The target is a DUF1795 domain-containing protein from Alteromonadales.

Target sequence: MESKLVISSIWEDEDLFEIRIYGSNGSFAGEAECYTTRKQITELGRILETFPTSVRDTFEFATRSKPDLSYLSILGMCTDNSGHTLFAITIAHIESFSNTRNENYRVNFDLKIEPQAINTFGLQLQRIASEPLSRTEAVLKNTI

Starting minibinder sequence: SEERVEEAIEELKEDEDFQDFVVDYRKDGDAQDLAHYLKNKLRHTYSKEEIHEVIKRFKAWLQ

Backbone model:
């Protein structure tokens, strides 16, 4: 499995933005489709465009505050003085109805990522959030 | 199809679990919650296109 995070847009209306998510660190992988907004994805893209801003920089992102339906969450951190960065990623595919559990698939993994790849990913997220649906994806992976 | 979209809407309006969801939704729900609920409820019976139309109609109805 290739180590990466991929986000693409799959449906939209005037206020919703549906994304497909795939992520892997080579050992763990997951995929989900979830609803978000263009605003949330644009804001993530803006954060990532310049991340990290310091050797102790962090951010948190989630498409949902509750872990009860399909979602993506990312905790980003710069971990040392050399500028190494880590994304702690959760991808969840969850179907629940009135506390009845049908499907609940979840993956948690760390992705080690270089800052240049993060900044490029941030620009790609802003592009897919600002454009009509396209075949273009936002891809986070190291250049090596 | 339009006929299947109308069928899904009628069935949902009579569904007790959906009625309970709507009570919570009107109190403090958002469009993402509604879209997730409807997709999960309908995905085994209806197409993506039909589900998206149902989402748009219920967003308008529950505004």
């Amino acid at each position: 499995m290739e180590s990466k995070l991929v986000i693409s847009s799959i449906w939209e209306d005037e206020d919703l933005f549906e994304i497909r998510i795939y992520g892997s660190n080579g050992s763990f992988a997951g995929e989900a489709e979830c609803y978000t907004t263009r605003k949330q994805i644009t804001e993530l893209g803006r954060i990532l465009e310049t991340f990290p801003t310091s050797v102790r920089d962090t951010f948190e992102f989630a498409t949902r505050s509750k872990p009860d339906l399909s979602y993506l969450s990312i905790l980003g951190m710069c971990t040392d003085n050399s500028g190494h960065t880590l994304f702690a990623i959760t991808i969840a595919h969850i179907e629940s109805f009135s506390n009845t559990r049908n499907e609940n698939y979840r993956v948690n993994f760390d992705l080690k990522i270089e800052p240049q790849a993060i900044n490029t990913f941030g620009l790609q997220l802003q592009r897919i959030a600002s454009e009509p649906l396209s075949r273009t994806e936002a891809v986070l992976k190291n250049t090596i | 199809s339009e006929e299947r979209v109308e069928e899904a809407i009628e069935e949902l309006k009579e569904d007790e679990d959906f009625q309970d969801f709507v009570v919570d939704y009107r109190k403090d729900g958002d469009a993402q919650d509604l879209a997730h609920y409807l997709k999960n409820k309908l995905r085994h019976t209806y197409s993506k296109e039909e589900i998206h139309e149902v989402i748009k109609r219920f967003k308008a109805w529950l505004q």

All structures here are generated by a model, and the effects on binding are predicted from those structures rather than measured.

The first mutant changes D to Y at position 17 and K to R at position 59, and is predicted to form the complex less readily than the starting design, our initial reference. In binder helix 4, K59 makes salt bridges to the target's acidic loop of D13, E14 and D15. Arginine keeps D13 and D15 but loses E14. In helix 2, D17 only grazes target S98, and tyrosine finds no lasting partner. The pair cannot tell us which mutation is responsible.

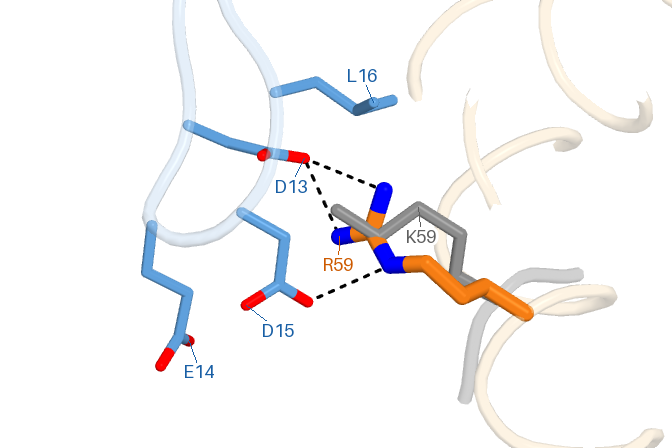
K to R at position 59 beside target D13, E14, D15 and L16, with the old side chain gray, the new one orange and target residues blue. The close-ups each come from a single predicted structure, whose polar contacts are dashed; a bond that most other predictions lack is treated as absent in the text.

Modelled binding after H to N at position 36 moves downward. In helix 3, H36 hydrogen-bonds to the backbone of target Y35 and S70 and rests against Y35 and L69. Asparagine keeps all but the S70 bond, while contacts elsewhere are both gained and lost, so no single cause stands out.

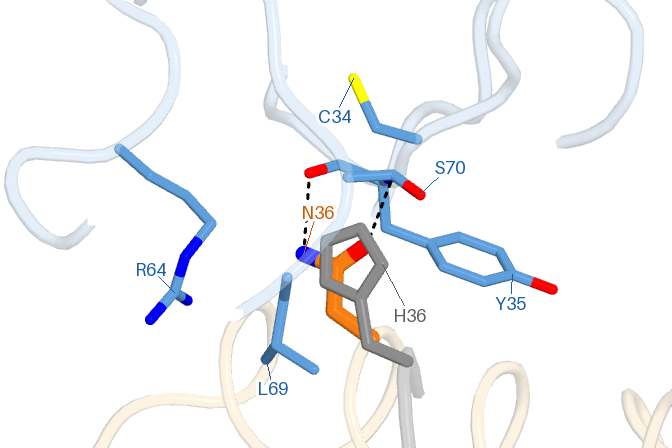
H to N at position 36, with target C34, Y35, R64, L69 and S70.

Relative to the reference, K to S at position 59 makes a far poorer predicted binder. Serine is short and neutral, and the contacts with target D13, E14, D15 and L16 all disappear. New hydrogen bonds from binder R43 and H44 to the backbone of target S96 apparently cannot compensate.

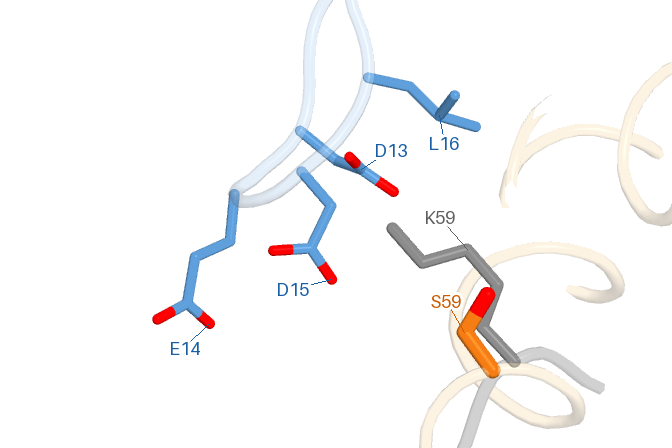
K to S at position 59, with target D13, E14, D15 and L16.

With H to F at position 36 and H to Y at position 52, the modelled complex forms much less readily. In the reference, H52 of helix 4 lies against target W11 and hydrogen-bonds to W11 and E18. Both polar histidines give way to larger rings, but the model cannot place this binder reliably, so there are no new contacts to interpret.

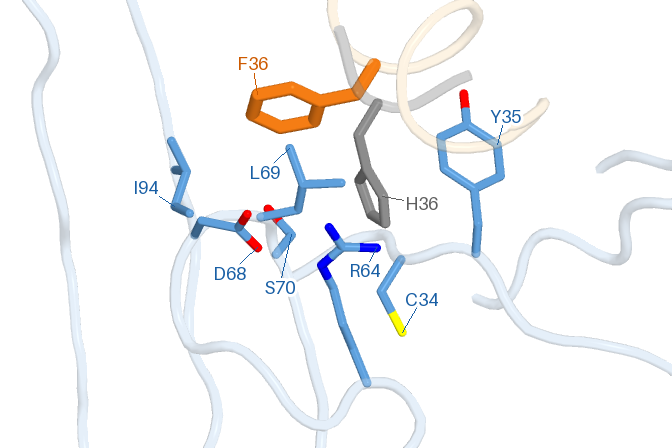
H to F at position 36, with target C34, Y35, R64, D68, L69, S70 and I94.

Combining D to Y at position 17 with K to E at position 59 lowers predicted binding. The tyrosine only brushes target N99. The glutamate trades lysine's salt bridges for a negative charge near target D13 and D15, the likelier source of trouble. The contacts do not explain why this mutant suffers less than the serine one.

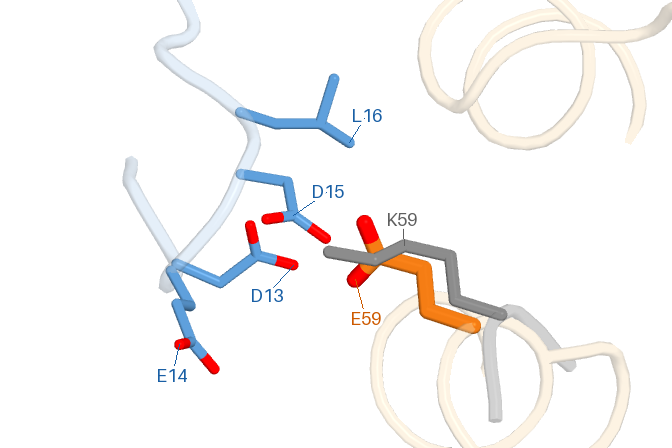
K to E at position 59, with target D13, E14, D15 and L16.

Changing K to F at position 39 and H to F at position 52 gives a much poorer binder in the model. K39, in helix 3, forms salt bridges with target E18 and E33, and H52 also bonds to E18. Phenylalanine can do neither job. No dependable binding arrangement emerges, and the two effects cannot be separated.

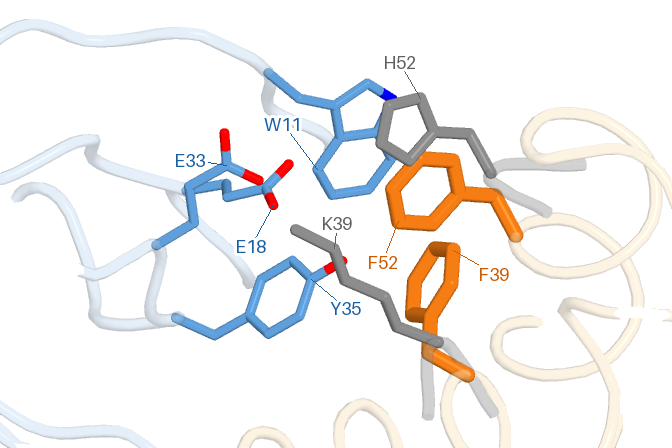
K to F at position 39 and H to F at position 52, with target W11, E18, E33 and Y35.

Upon A to L at position 35, the complex is expected to form far less readily. This helix 3 alanine sits against the ring of target Y35. A branched leucine may fit poorly there, though the mutant's placement is too uncertain to show a clash.

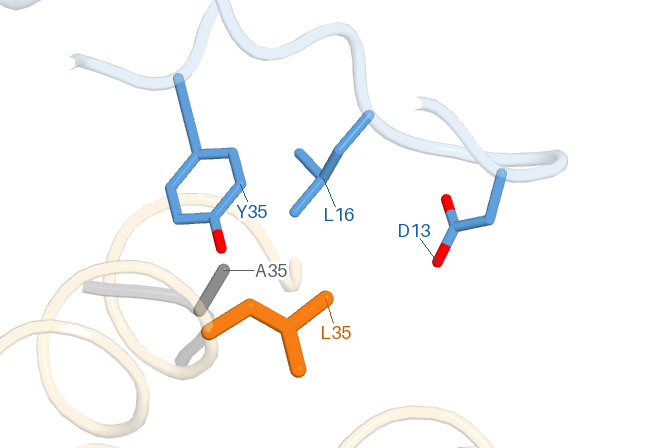
A to L at position 35, with target D13, L16 and Y35.

Predicted binding after A to Y at position 35 moves downward. The binder's new tyrosine still touches target Y35, reaches W11, D13 and L16, and hydrogen-bonds to D13. However, binder K56 loses target W11 and K59 loses L16. I infer that alanine lets its neighbours seat better, although size alone cannot explain why leucine fares worse than tyrosine.

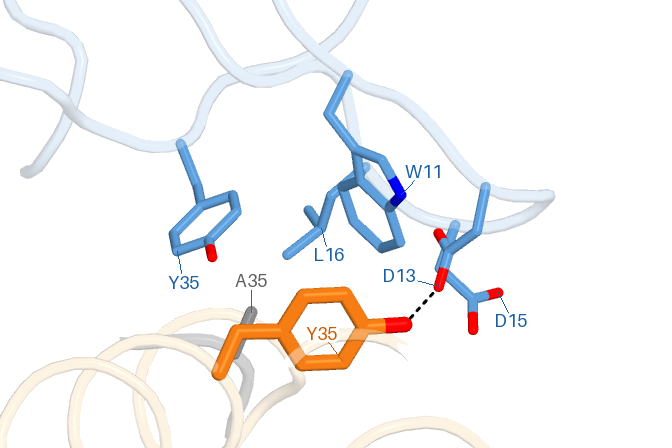
A to Y at position 35, with target W11, D13, D15, L16 and Y35.

The mutant with D to E at position 17 is predicted to bind about as well as the reference. Either acid only skims target S98, as expected for a peripheral position. A hydrogen bond appears between binder H44 and target E95 without evident benefit, and the mutation is not kept.

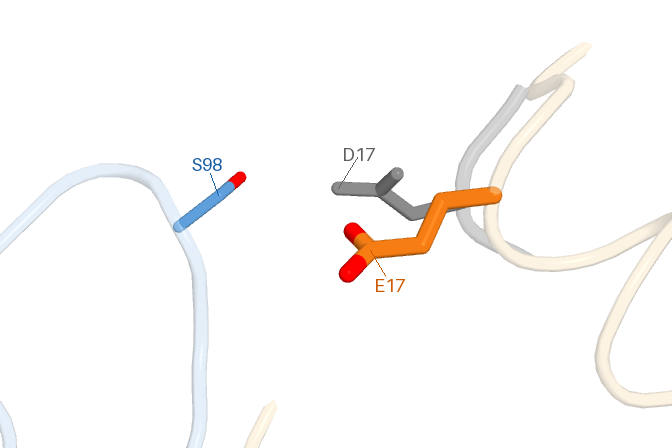
D to E at position 17, with target S98.

With H to Y at position 52 alone, the modelled complex forms much less readily. The binder again has no trustworthy placement, so this mutation could by itself account for its earlier pairing with F36. Histidine's compact ring, which can both donate and accept hydrogen bonds, probably suits the space by target W11 and E18 better than larger aromatics do.

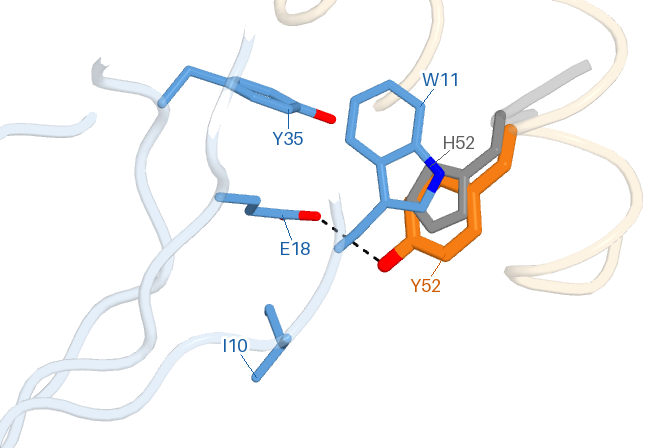
H to Y at position 52, with target I10, W11, E18 and Y35.

After K to E at position 39, predicted binding moves upward. This is surprising, since salt bridges to target E18 and E33 give way to an acid near both. But E39 stays against target Y35 and now hydrogen-bonds to it. Meanwhile binder K48 adds E18 to its salt bridge with E33 and is no longer near the positive target R20. These rearrangements may outweigh the repulsion. This mutant becomes the reference.

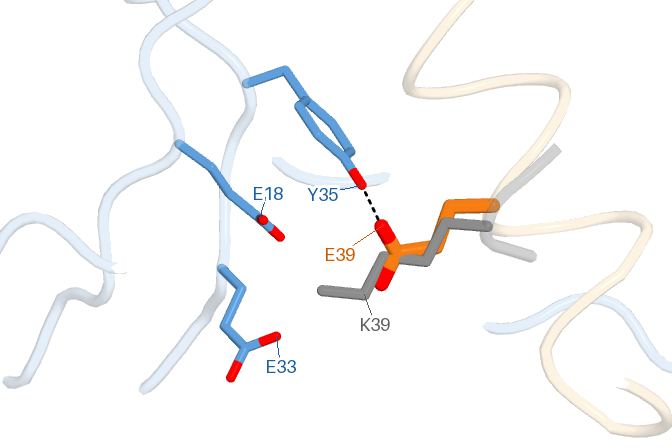
K to E at position 39, with target E18, E33 and Y35.

Against the new reference, A to V at position 31 makes an equivalent predicted binder. Both residues touch target L16 from helix 3, and binder A35 now touches it too. The extra hydrophobic bulk seems tolerated but unrewarded, so alanine stays.

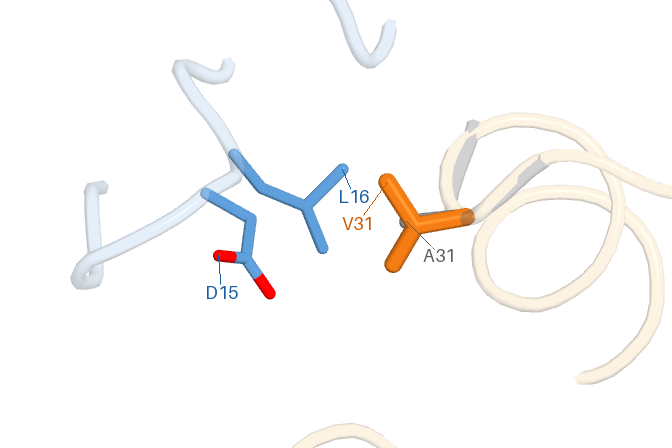
A to V at position 31, with target D15 and L16.

Upon Y to H at position 37 and I to Y at position 55, the complex is predicted to form far less readily. Position 37, in helix 3, loses only a glancing contact with target L69. In helix 4, I55 lies against target Y35, whereas tyrosine reaches toward W11, D13 and L16 and bonds to D13. Binder H52 also loses target Y35, and K56 loses W11. I suspect the bulk at 55, but neither mutation is isolated.

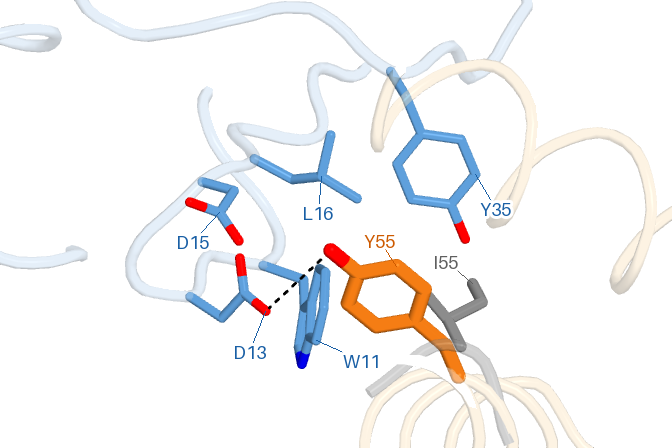
I to Y at position 55, with target W11, D13, D15, L16 and Y35.

Modelled binding after K to R at position 59, this time alone, goes down. Arginine again bridges to target D13 and D15 and misses E14, and resting against D15 and L16 does not make up the difference. Positive charge is apparently not enough, and lysine's compact amino group may fit this loop better.

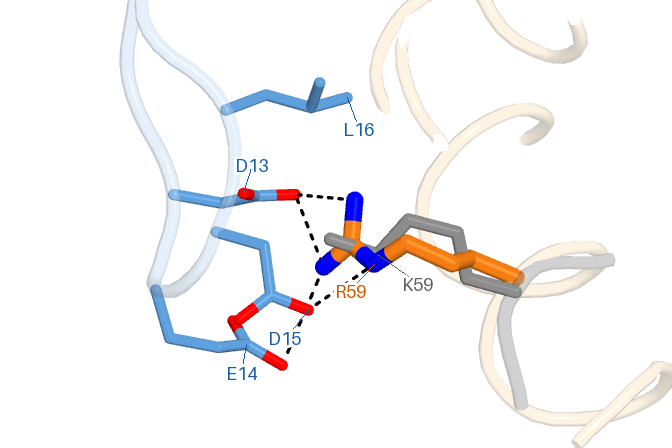
K to R at position 59, with target D13, E14, D15 and L16.

Changing Y to F at position 37 yields a comparable binder in the model. Either ring makes only marginal contact with target L69, so the hydroxyl seems to contribute little. The reference keeps its tyrosine.

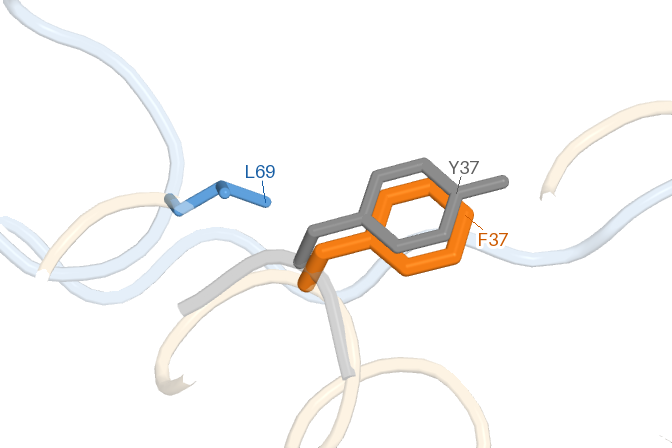
Y to F at position 37, with target L69.

With H to E at position 36, the modelled complex forms more readily. Glutamate keeps the hydrogen bond to the target Y35 backbone and the contacts with Y35, R64, L69 and S70. Like asparagine, it loses the S70 bond, which is therefore dispensable. Its length and negative charge may suit the region around target R64 and K66, although it makes no salt bridge itself. Binder Q32 and D33 also settle against R64 and K66, respectively. This mutant is the new reference, carrying E36 and E39.

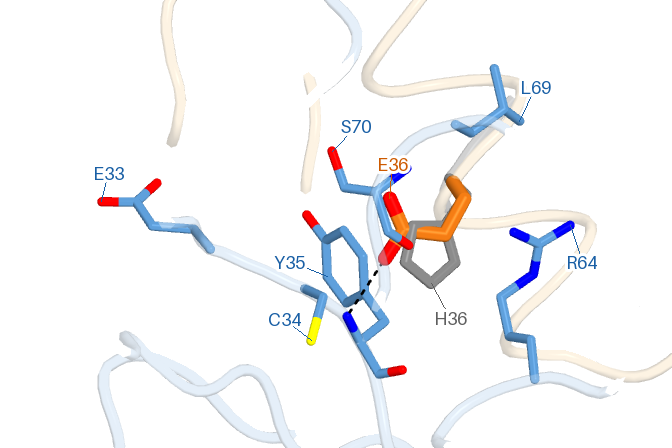
H to E at position 36, with target E33, C34, Y35, R64, L69 and S70.

Predicted binding after D to E at position 33 and K to H at position 48 falls. Binder D33, in helix 3, bridges to target R64 and K66, while the longer glutamate keeps only R64. In helix 4, the mostly neutral histidine replaces lysine's salt bridges to target E18 and E33 with a hydrogen bond to the latter. Either loss could matter.

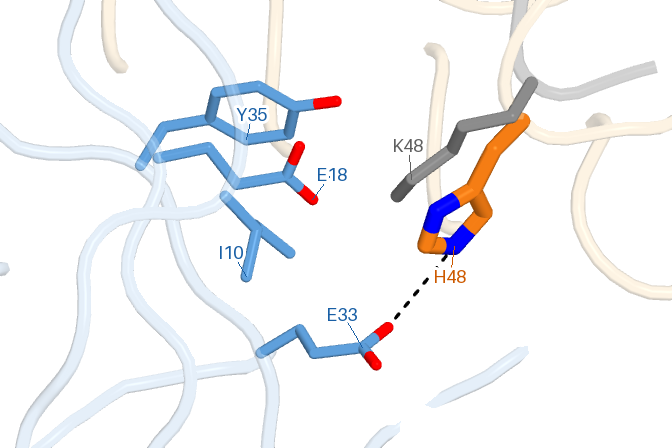
K to H at position 48, with target I10, E18, E33 and Y35.

Relative to the reference, A to P at position 31 makes an equally good predicted binder. Proline preserves the contact with target L16, and is probably tolerated because it falls at the start of helix 3, where its missing backbone NH costs little. It is not carried forward.

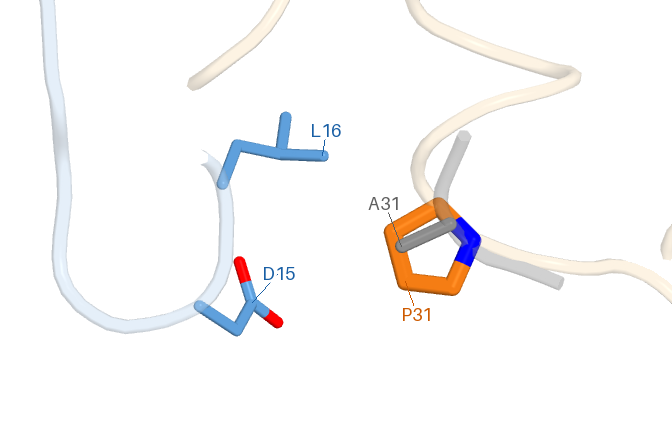
A to P at position 31, with target D15 and L16.

Upon D to E at position 30 and Q to T at position 32, the complex is predicted to form more readily. Position 30, in the loop before helix 3, has no persistent target contact with either acid. Threonine keeps glutamine's contacts with target Y35, T36 and R64, but gives up T37 and a hydrogen bond to Q40. The contacts do not explain the gain, and neither mutation can take sole credit. Both are kept.

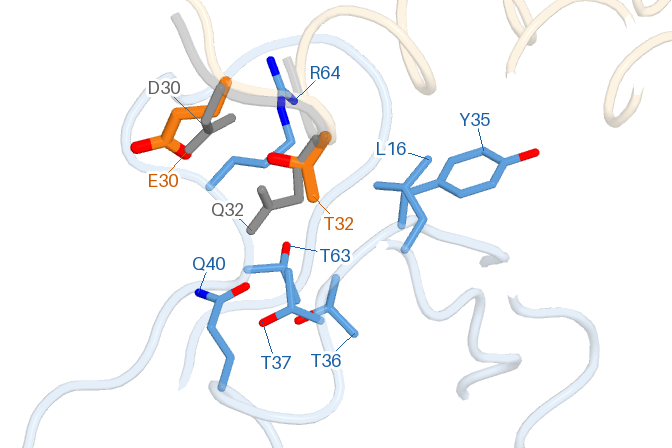
D to E at position 30 and Q to T at position 32, with target L16, Y35, T36, T37, Q40, T63 and R64.

That mutant is the best overall, differing from the start by E30, T32, E36 and E39. It is predicted to bind far better than the starting design, and its interface is modelled with confidence.

Final sequence: SEERVEEAIEELKEDEDFQDFVVDYRKDGEATDLAEYLENKLRHTYSKEEIHEVIKRFKAWLQ

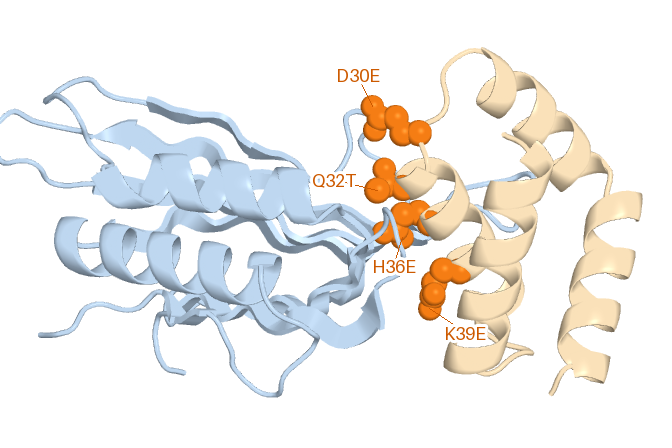
The final complex, with the target pale blue, the binder pale orange and side chains that differ from the start as orange spheres.

The predictions favor a binder whose helices 3 and 4 gather around target Y35, using T32, A35, E36, E39, H52 and I55. They prefer alanine at 35 and histidine at 52, the latter bonding to target W11, E18 and Y35. Glutamate is favored at 36 and 39, where it bonds to the backbone and side-chain region of target Y35, even though E39 lies near another acid.

Around that centre, the predictions favor lysine at 59 for the target's D13, E14 and D15 loop. With less certainty, since they change only in pairs, they favor binder K48 for target E18 and E33, D33 for target R64 and K66, and E30 together with T32. Binder K56 against target W11 and D13, and R43 paired with target E95, complete the interface but are untested. Positions 17, 31 and 37 accept the modest substitutions tried singly, without gain.

The changes to avoid, by these predictions, are larger side chains at 35, larger rings at 52, probably tyrosine at 55, and replacing the lysine at 59, even with arginine. Extra contacts are not favored in themselves, particularly when they come at the expense of a neighbour's.